The binder covered a surface of a GIY-YIG domain-containing protein from Gammaproteobacteria where hydrophobic strand residues lie between a tryptophan-bearing helix and an arginine-rich loop. It was an 83-residue minibinder that made most of its contacts through its second helix. All structures and effects on binding described here were computed rather than measured, and they may be mistaken.

Target sequence: MRNSNLETKIYDVYWEGPYSLDIITQDKDRDIAKEWHCLYQIYGDHPTYGRDVLLYIGKTERDIMKRLSEHYNRFSNQCDEVKVFLASFGEFTSWKEMRDRNYDPISKDNTELNAIESLLIYAHQPAYNIMSLSSNKFDNLNFRIFNTGRRKSLMPEISTQFYRDDRGFAE

Starting binder: GLKTIYLTASPARLEIEGDKFTLFPDGDEVEVEVSWNPEEGEYELDASLEEYFEKRDDKLLYLATVAYIQYYADQNNVFPGEQ

Co-folded model of the target and the binder:
Amino acid sequence: MRNSNLETKIYDVYWEGPYSLDIITQDKDRDIAKEWHCLYQIYGDHPTYGRDVLLYIGKTERDIMKRLSEHYNRFSNQCDEVKVFLASFGEFTSWKEMRDRNYDPISKDNTELNAIESLLIYAHQPAYNIMSLSSNKFDNLNFRIFNTGRRKSLMPEISTQFYRDDRGFAE
Amino acid sequence: GLKTIYLTASPARLEIEGDKFTLFPDGDEVEVEVSWNPEEGEYELDASLEEYFEKRDDKLLYLATVAYIQYYADQNNVFPGEQ
Repeated sequence: MRNSNLETKIYDVYWEGPYSLDIITQDKDRDIAKEWHCLYQIYGDHPTYGRDVLLYIGKTERDIMKRLSEHYNRFSNQCDEVKVFLASFGEFTSWKEMRDRNYDPISKDNTELNAIESLLIYAHQPAYNIMSLSSNKFDNLNFRIFNTGRRKSLMPEISTQFYRDDRGFAE
Repeated sequence: GLKTIYLTASPARLEIEGDKFTLFPDGDEVEVEVSWNPEEGEYELDASLEEYFEKRDDKLLYLATVAYIQYYADQNNVFPGEQ
């Protein structure tokens, strides 16, 4: 049931990049990915869609370098230069935190991270994502994100409200 | 031509004409200044404008303004002096 008075949480998703996927996954470049980086975008050449295409959006709760290394094995045969953008997310709680934009991941709820990833995937339809493309995992949630920083191809603002059926879905 | 972006997370709007951005928060008119940062490859708001948002304690308007200015400038290659 739709309720037009539902609260909307507002998140900043702050992106940094570009980084080369092969360089960032080598031991020499571990200082690039930080503990607050919990979301990523992957770009590269696609045989149908052309050059510098959004290939994949993902998340990690722990070790982003391990997660990116798994993707390197998957993407290394498809193109020579695969770029990654990394992000953290947070709510507006203080001007200092918002300026620094390295939001503390220890305080983040896995439910929020899952929902944000799902909205990003659903809204942008990355070429190689499989899950979340045809079903949303945020129908029961009411939130909005702004993509800031080096957001590349992402929209500046997306909301769960943009994708609701007015008849029979709440939030 | 004049382009208007309504900031749906706030009752404010952002008007864009050429390289000029004008923000209309609740009852104020603010001319937004941006600069291109070639090292980071992004547009930055002027420091005095960040102080303006902080004095109002309007975190949402600040964030929406930042996101849409960079989006519009990237989409339309609209940034003075850096062509």

Each candidate was compared with its parent, the best design up to that point. The first carried Y71W, in the binder's second helix, where the tyrosine lay against target R151 and P156. The modelled interaction got much stronger, and this candidate became the parent. Tryptophan kept the same partners, and its broader ring probably covered the proline and the arginine side chain more fully. Elsewhere, binder G41 gained a backbone hydrogen bond to target R150, and binder E42 a hydrogen bond to target Y14.

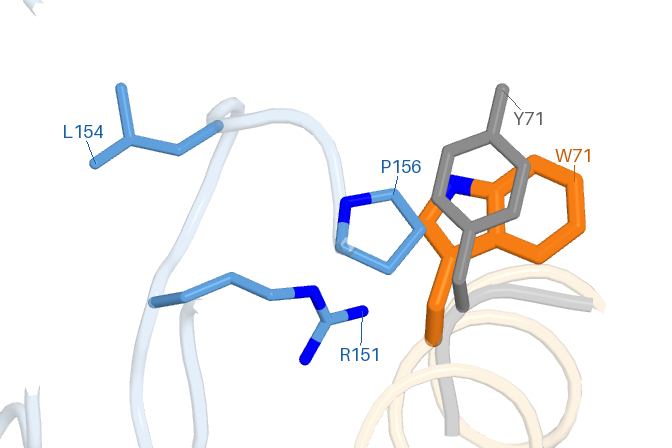
Y71W beside target R151, L154 and P156, with the old side chain in gray, the new one in orange and target residues in blue. Each close-up shows one of several predicted models, with close polar atoms joined by dashes; only those that persist from model to model count as bonds in the text.

F53A trimmed a phenylalanine in the first helix that rested on target W95. The candidate ranked higher, and the mutation was kept. Alanine still touched W95, and binder E50 now packed there too, suggesting that a smaller side chain let the helix settle against the tryptophan.

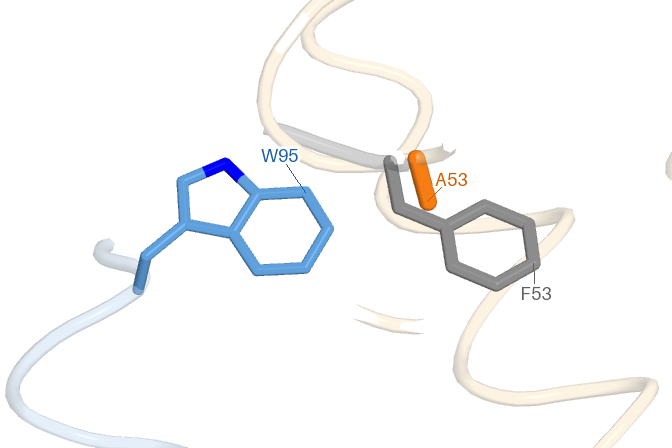
F53A next to target W95.

A67T altered a second-helix alanine that sat against target F146 and P156. It ranked far worse and was dropped. No reliable bound arrangement emerged, so the new contacts could not be read. A branched, partly polar side chain may not have fitted the space that held the methyl group.

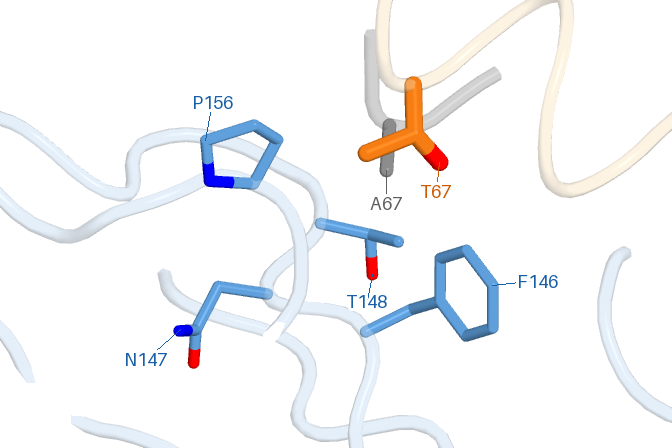
A67T among target F146, N147, T148 and P156.

V78I enlarged a loop valine that had no consistent contact with the target. The ranking was essentially unchanged, and the parent stayed. Isoleucine found no lasting partner either, which probably explained why the extra carbon mattered so little.

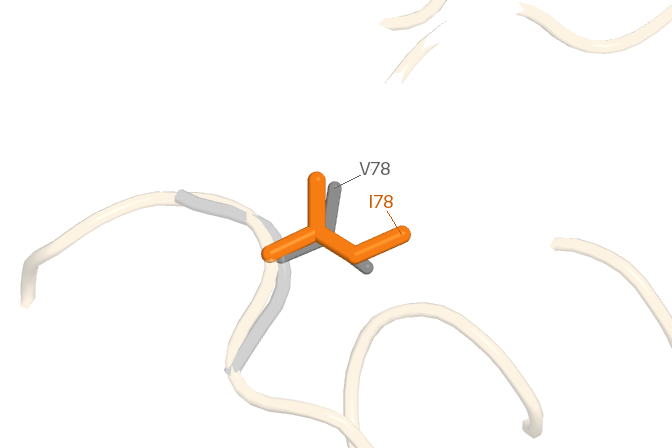
V78I, with no target residue near enough to be drawn.

In E40K/G41K/D57E, the original loop residue E40 grazed target Y14 and R150, strand residue G41 made its backbone hydrogen bond to target R150, and loop residue D57 hydrogen-bonded to target W95. The set was predicted to destabilize the complex greatly and was discarded. K40 hydrogen-bonded to the backbone of target R99, while K41 and E57 held no stable contact. Binder D74 and E82 gained salt bridges to R150, but binder E54 lost its bridge to R99. The pattern suggested a shifted binder, though no single mutation could be blamed.

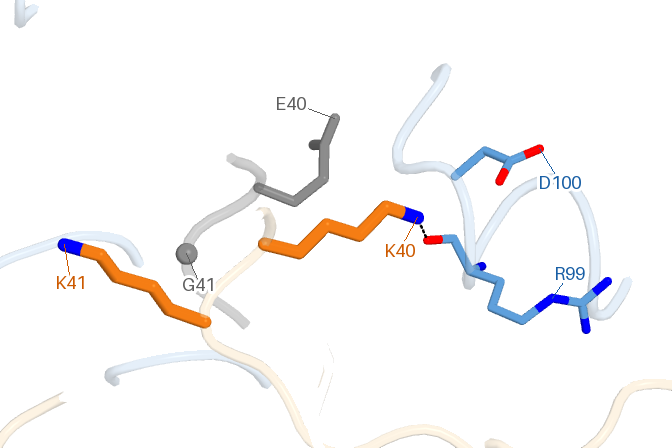
E40K and G41K near target R99 and D100, with the old binder superimposed on the new pose.

E50F/D74E/E82A changed three acidic residues. In the first helix, E50 lay against target W95 and R99 and formed a salt bridge with the latter; D74, in the second, paired with target R151; and loop residue E82 had no regular partner. The candidate ranked better and became the parent. F50 packed against W95 and R99, E74 bridged to both R150 and R151 of the target, and A82 only brushed R150. Aromatic packing and the longer reach of glutamate were both plausible contributors, but their effects were not separated.

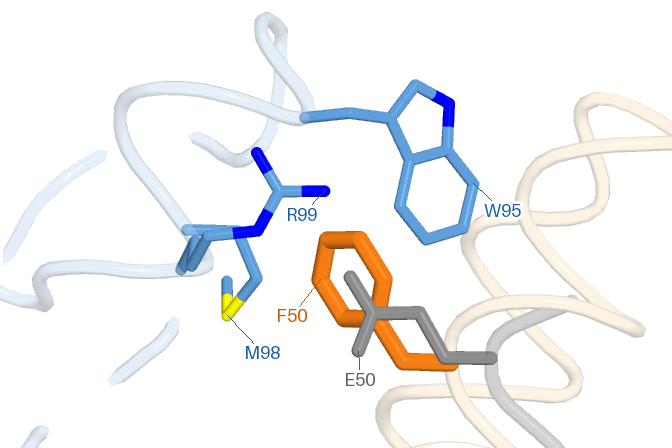
E50F beside target W95, M98 and R99.

A67L put leucine in place of the alanine facing target F146 and P156. The modelled interaction got much weaker, so alanine remained. The binder could not be placed with confidence. Since nonpolar leucine fared poorly as threonine had, size seemed a likelier problem than polarity alone.

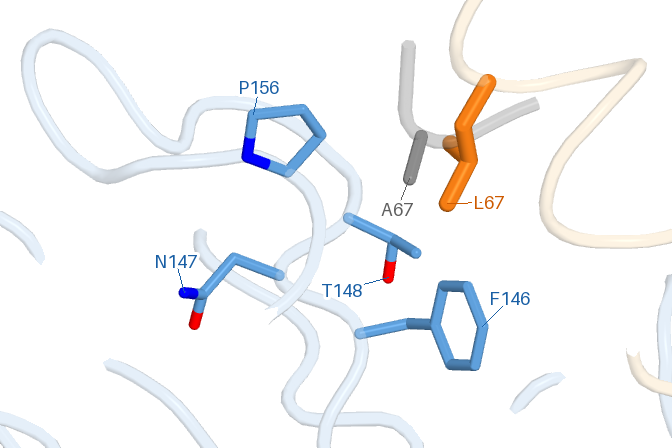
A67L with target F146, N147, T148 and P156.

D57R/A67E/E74L replaced the aspartate bonded to target W95, the alanine against target F146 and P156, and the glutamate paired with target R150 and R151. This combination ranked far lower and was set aside. It gave no trustworthy pose. Glutamate at 67 would have brought bulk and charge to a hydrophobic spot, and leucine at 74 could not form salt bridges, but the share of each mutation was unknown.

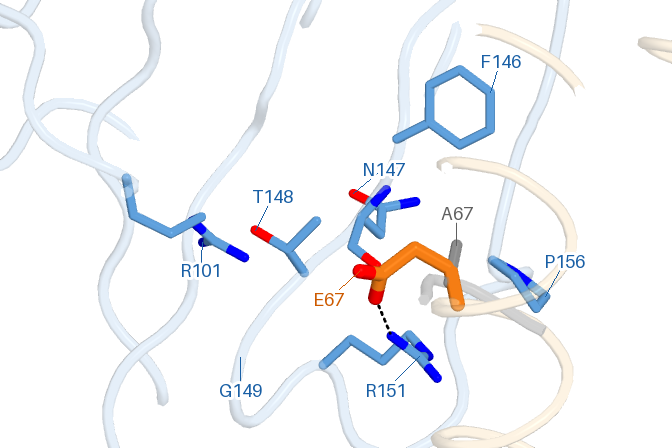
A67E amid target residues including F146, T148, R151 and P156.

G41Q/A67L/W71Q changed a glycine that now only skimmed target R150, the alanine on target F146 and P156, and the tryptophan on target R151 and P156. A large destabilization of the complex was predicted, and the parent was retained. Q41 still skimmed R150, L67 touched F146, T148 and P156, and Q71 kept P156 but lost R151. Binder Y62, L63 and Q70 also lost their respective contacts with target F92, D12 and the G149 backbone. Leucine may have wedged the second helix away, with the missing tryptophan ring perhaps adding to the cost.

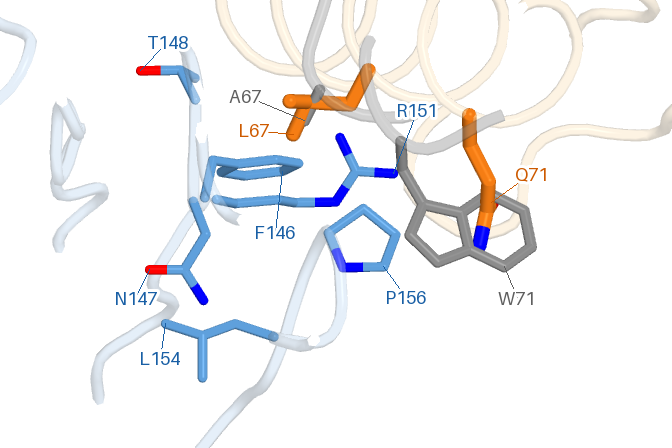
A67L and W71Q near target F146, T148, R151 and P156.

D58A/L60E/E74K involved a loop aspartate in marginal contact with target W95, a second-helix leucine against target I10 and F146, and the glutamate bridging target R150 and R151. The candidate ranked much worse and was not carried forward. A58 stayed at the edge of W95. E60 kept I10 and gained a salt bridge to target R144 but lost F146, while K74 had no persistent contact. The new ion pair apparently could not offset the lost hydrophobic packing and a positive charge placed near the arginines.

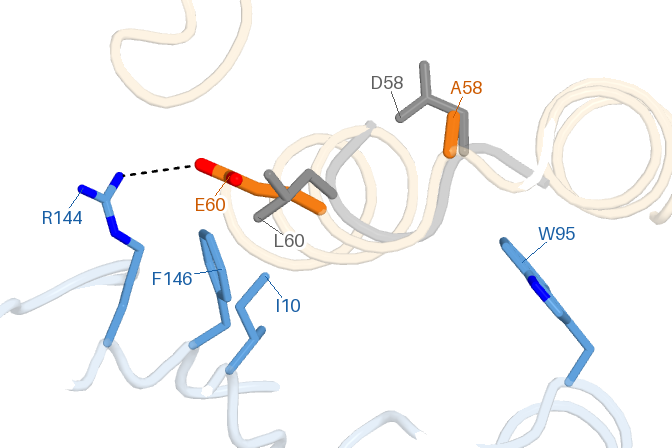
L60E and D58A with target I10, W95, R144 and F146.

L63Q/Y68F/E74G lay wholly within the second helix. L63 had nestled among target D12, F92, M98 and F146; Y68 had touched target P156 and E157, hydrogen-bonding to the latter; and E74 had paired with the target's loop arginines. The modelled interaction became far weaker, and none of the mutations was kept. Without a dependable pose, only chemistry suggested reasons: glutamine put a polar group on a largely hydrophobic patch, phenylalanine lacked the bonding hydroxyl, and glycine removed a charge and could have loosened the helix.

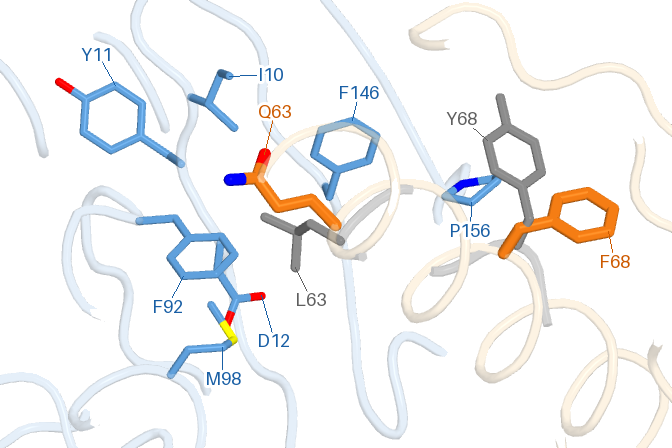
L63Q and Y68F near target D12, F92, M98, F146 and P156, with the variant superimposed on the earlier design's pose.

A53Q lengthened the first-helix alanine that touched target W95. It ranked far below the parent, which stayed in place. Glutamine made no sustained contact with the target. Together with the earlier comparison against phenylalanine, this suggested that a small side chain best allowed a close approach to W95.

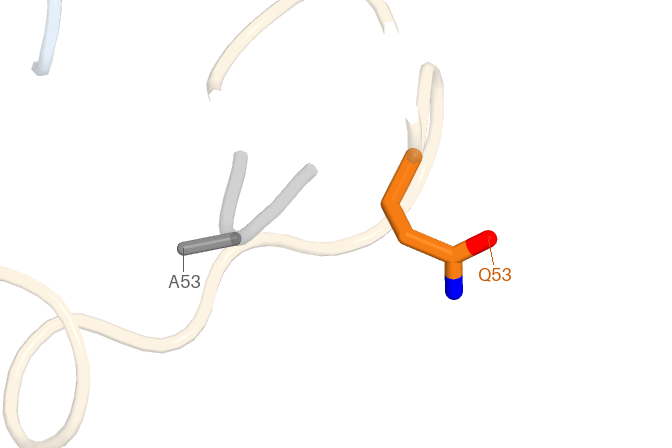
A53Q with the old binder superimposed on the new pose and no target residue close enough to be drawn.

K59V replaced a second-helix lysine that ran along target F92, T93 and W95. The mutation was predicted to destabilize the complex severely and was rejected. Valine maintained none of those contacts, and binder Y62 lost F92 as well. The lysine's long hydrocarbon stem had probably served as a packing surface that short, branched valine could not supply.

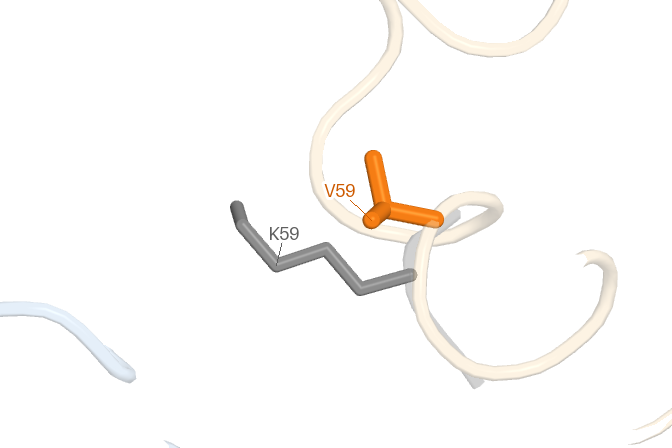
K59V with the old binder overlaid on the new pose and no target residue within drawing range.

E54V removed a first-helix glutamate that leaned on target W95 and formed a salt bridge with target R99. The candidate ranked about level with the parent, so glutamate stayed. Valine preserved the W95 contact without the bridge; binder K59 gained target S94, while binder Y62 lost target F92. The salt bridge therefore seemed dispensable, at least while the packing remained.

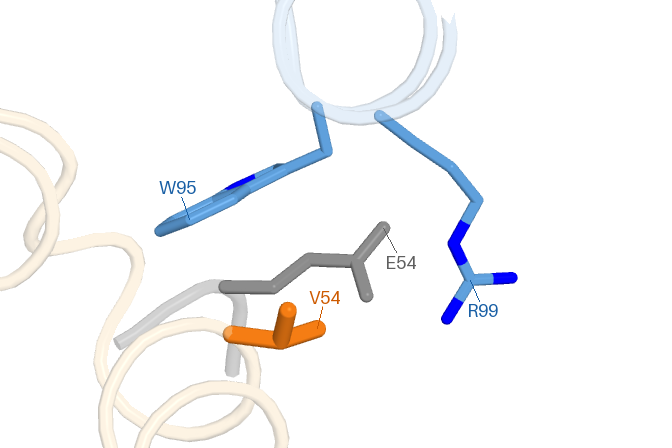
E54V beside target W95 and R99.

In A9I/W36Y/Y62F, the parent's loop residue A9 touched target F146, strand residue W36 lay on target R150, and second-helix residue Y62 met target F92, W95 and M98. The modelled interaction got weaker, and the set was dropped. I9 no longer held a target contact, Y36 hydrogen-bonded to R150, and F62 kept W95 and M98 but not F92. Lost packing may have outweighed the new hydrogen bond, though the cost could not be assigned to one site.

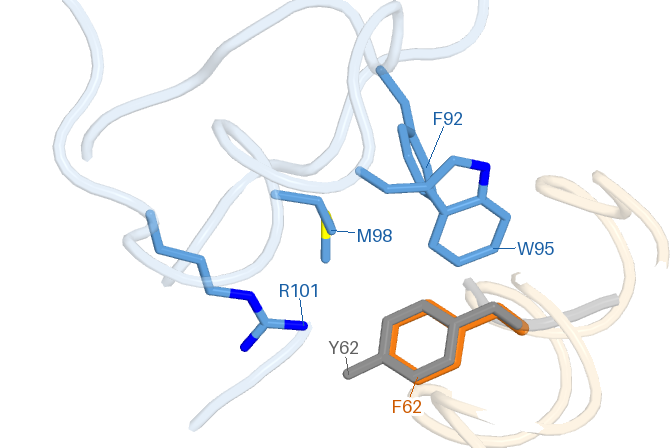
Y62F among target F92, W95, M98 and R101.

A53Y/E54R/L63F changed the alanine on target W95, the glutamate that met target W95 and R99, and the leucine among target D12, F92, M98 and F146. It ranked much lower, leaving the parent unchanged. Y53 and R54 both touched W95, but R54 brought a positive charge close to R99. F63 kept the leucine's partners and added target I10. Binder E51 gained a salt bridge to R99, and binder Y62 lost F92. Crowding by the larger rings and charge repulsion were both possible causes.

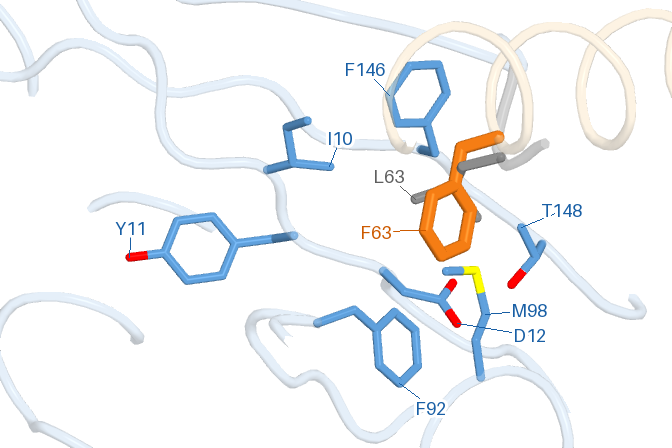
L63F surrounded by target residues including I10, D12, F92, M98 and F146.

The best design overall carried E50F/F53A/Y71W/D74E/E82A. It ranked far better than the start, and its interface was predicted with confidence.

Final binder: GLKTIYLTASPARLEIEGDKFTLFPDGDEVEVEVSWNPEEGEYELDASLFEYAEKRDDKLLYLATVAYIQWYAEQNNVFPGAQ

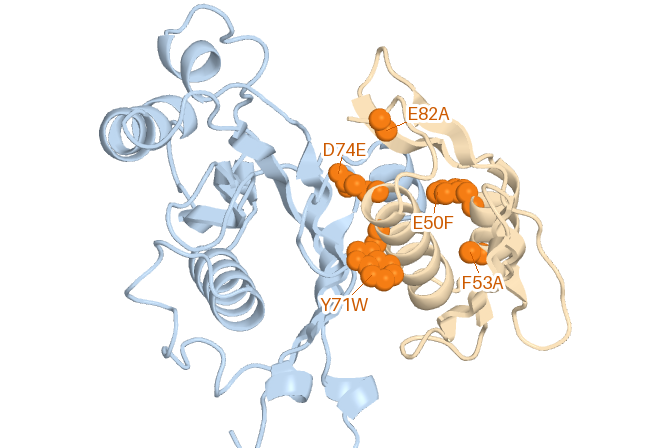
The whole final complex, with the target in pale blue, the binder in pale orange and side chains that differ from the start as orange spheres.

For this target, the predictions favored a closely fitting helix across F146 and P156, with alanine at binder position 67 and a broad aromatic, tryptophan, at 71 against target R151 and P156. Around target F92 and W95, they favored the long lysine side chain at binder position 59 and a small residue at 53. Evidence from combined mutations, which was less direct, supported leucines at 60 and 63, tyrosines at 62 and 68, phenylalanine at 50, aspartate at 57, and glutamate at 74 facing target R150 and R151. Binder position 54 tolerated valine, and 78 tolerated isoleucine. The predictions argued most clearly against larger side chains at 53 or 67 and a short, branched one at 59. With less certainty, they also disfavored polar residues at 60 or 63 and the loss of negative charge at 74.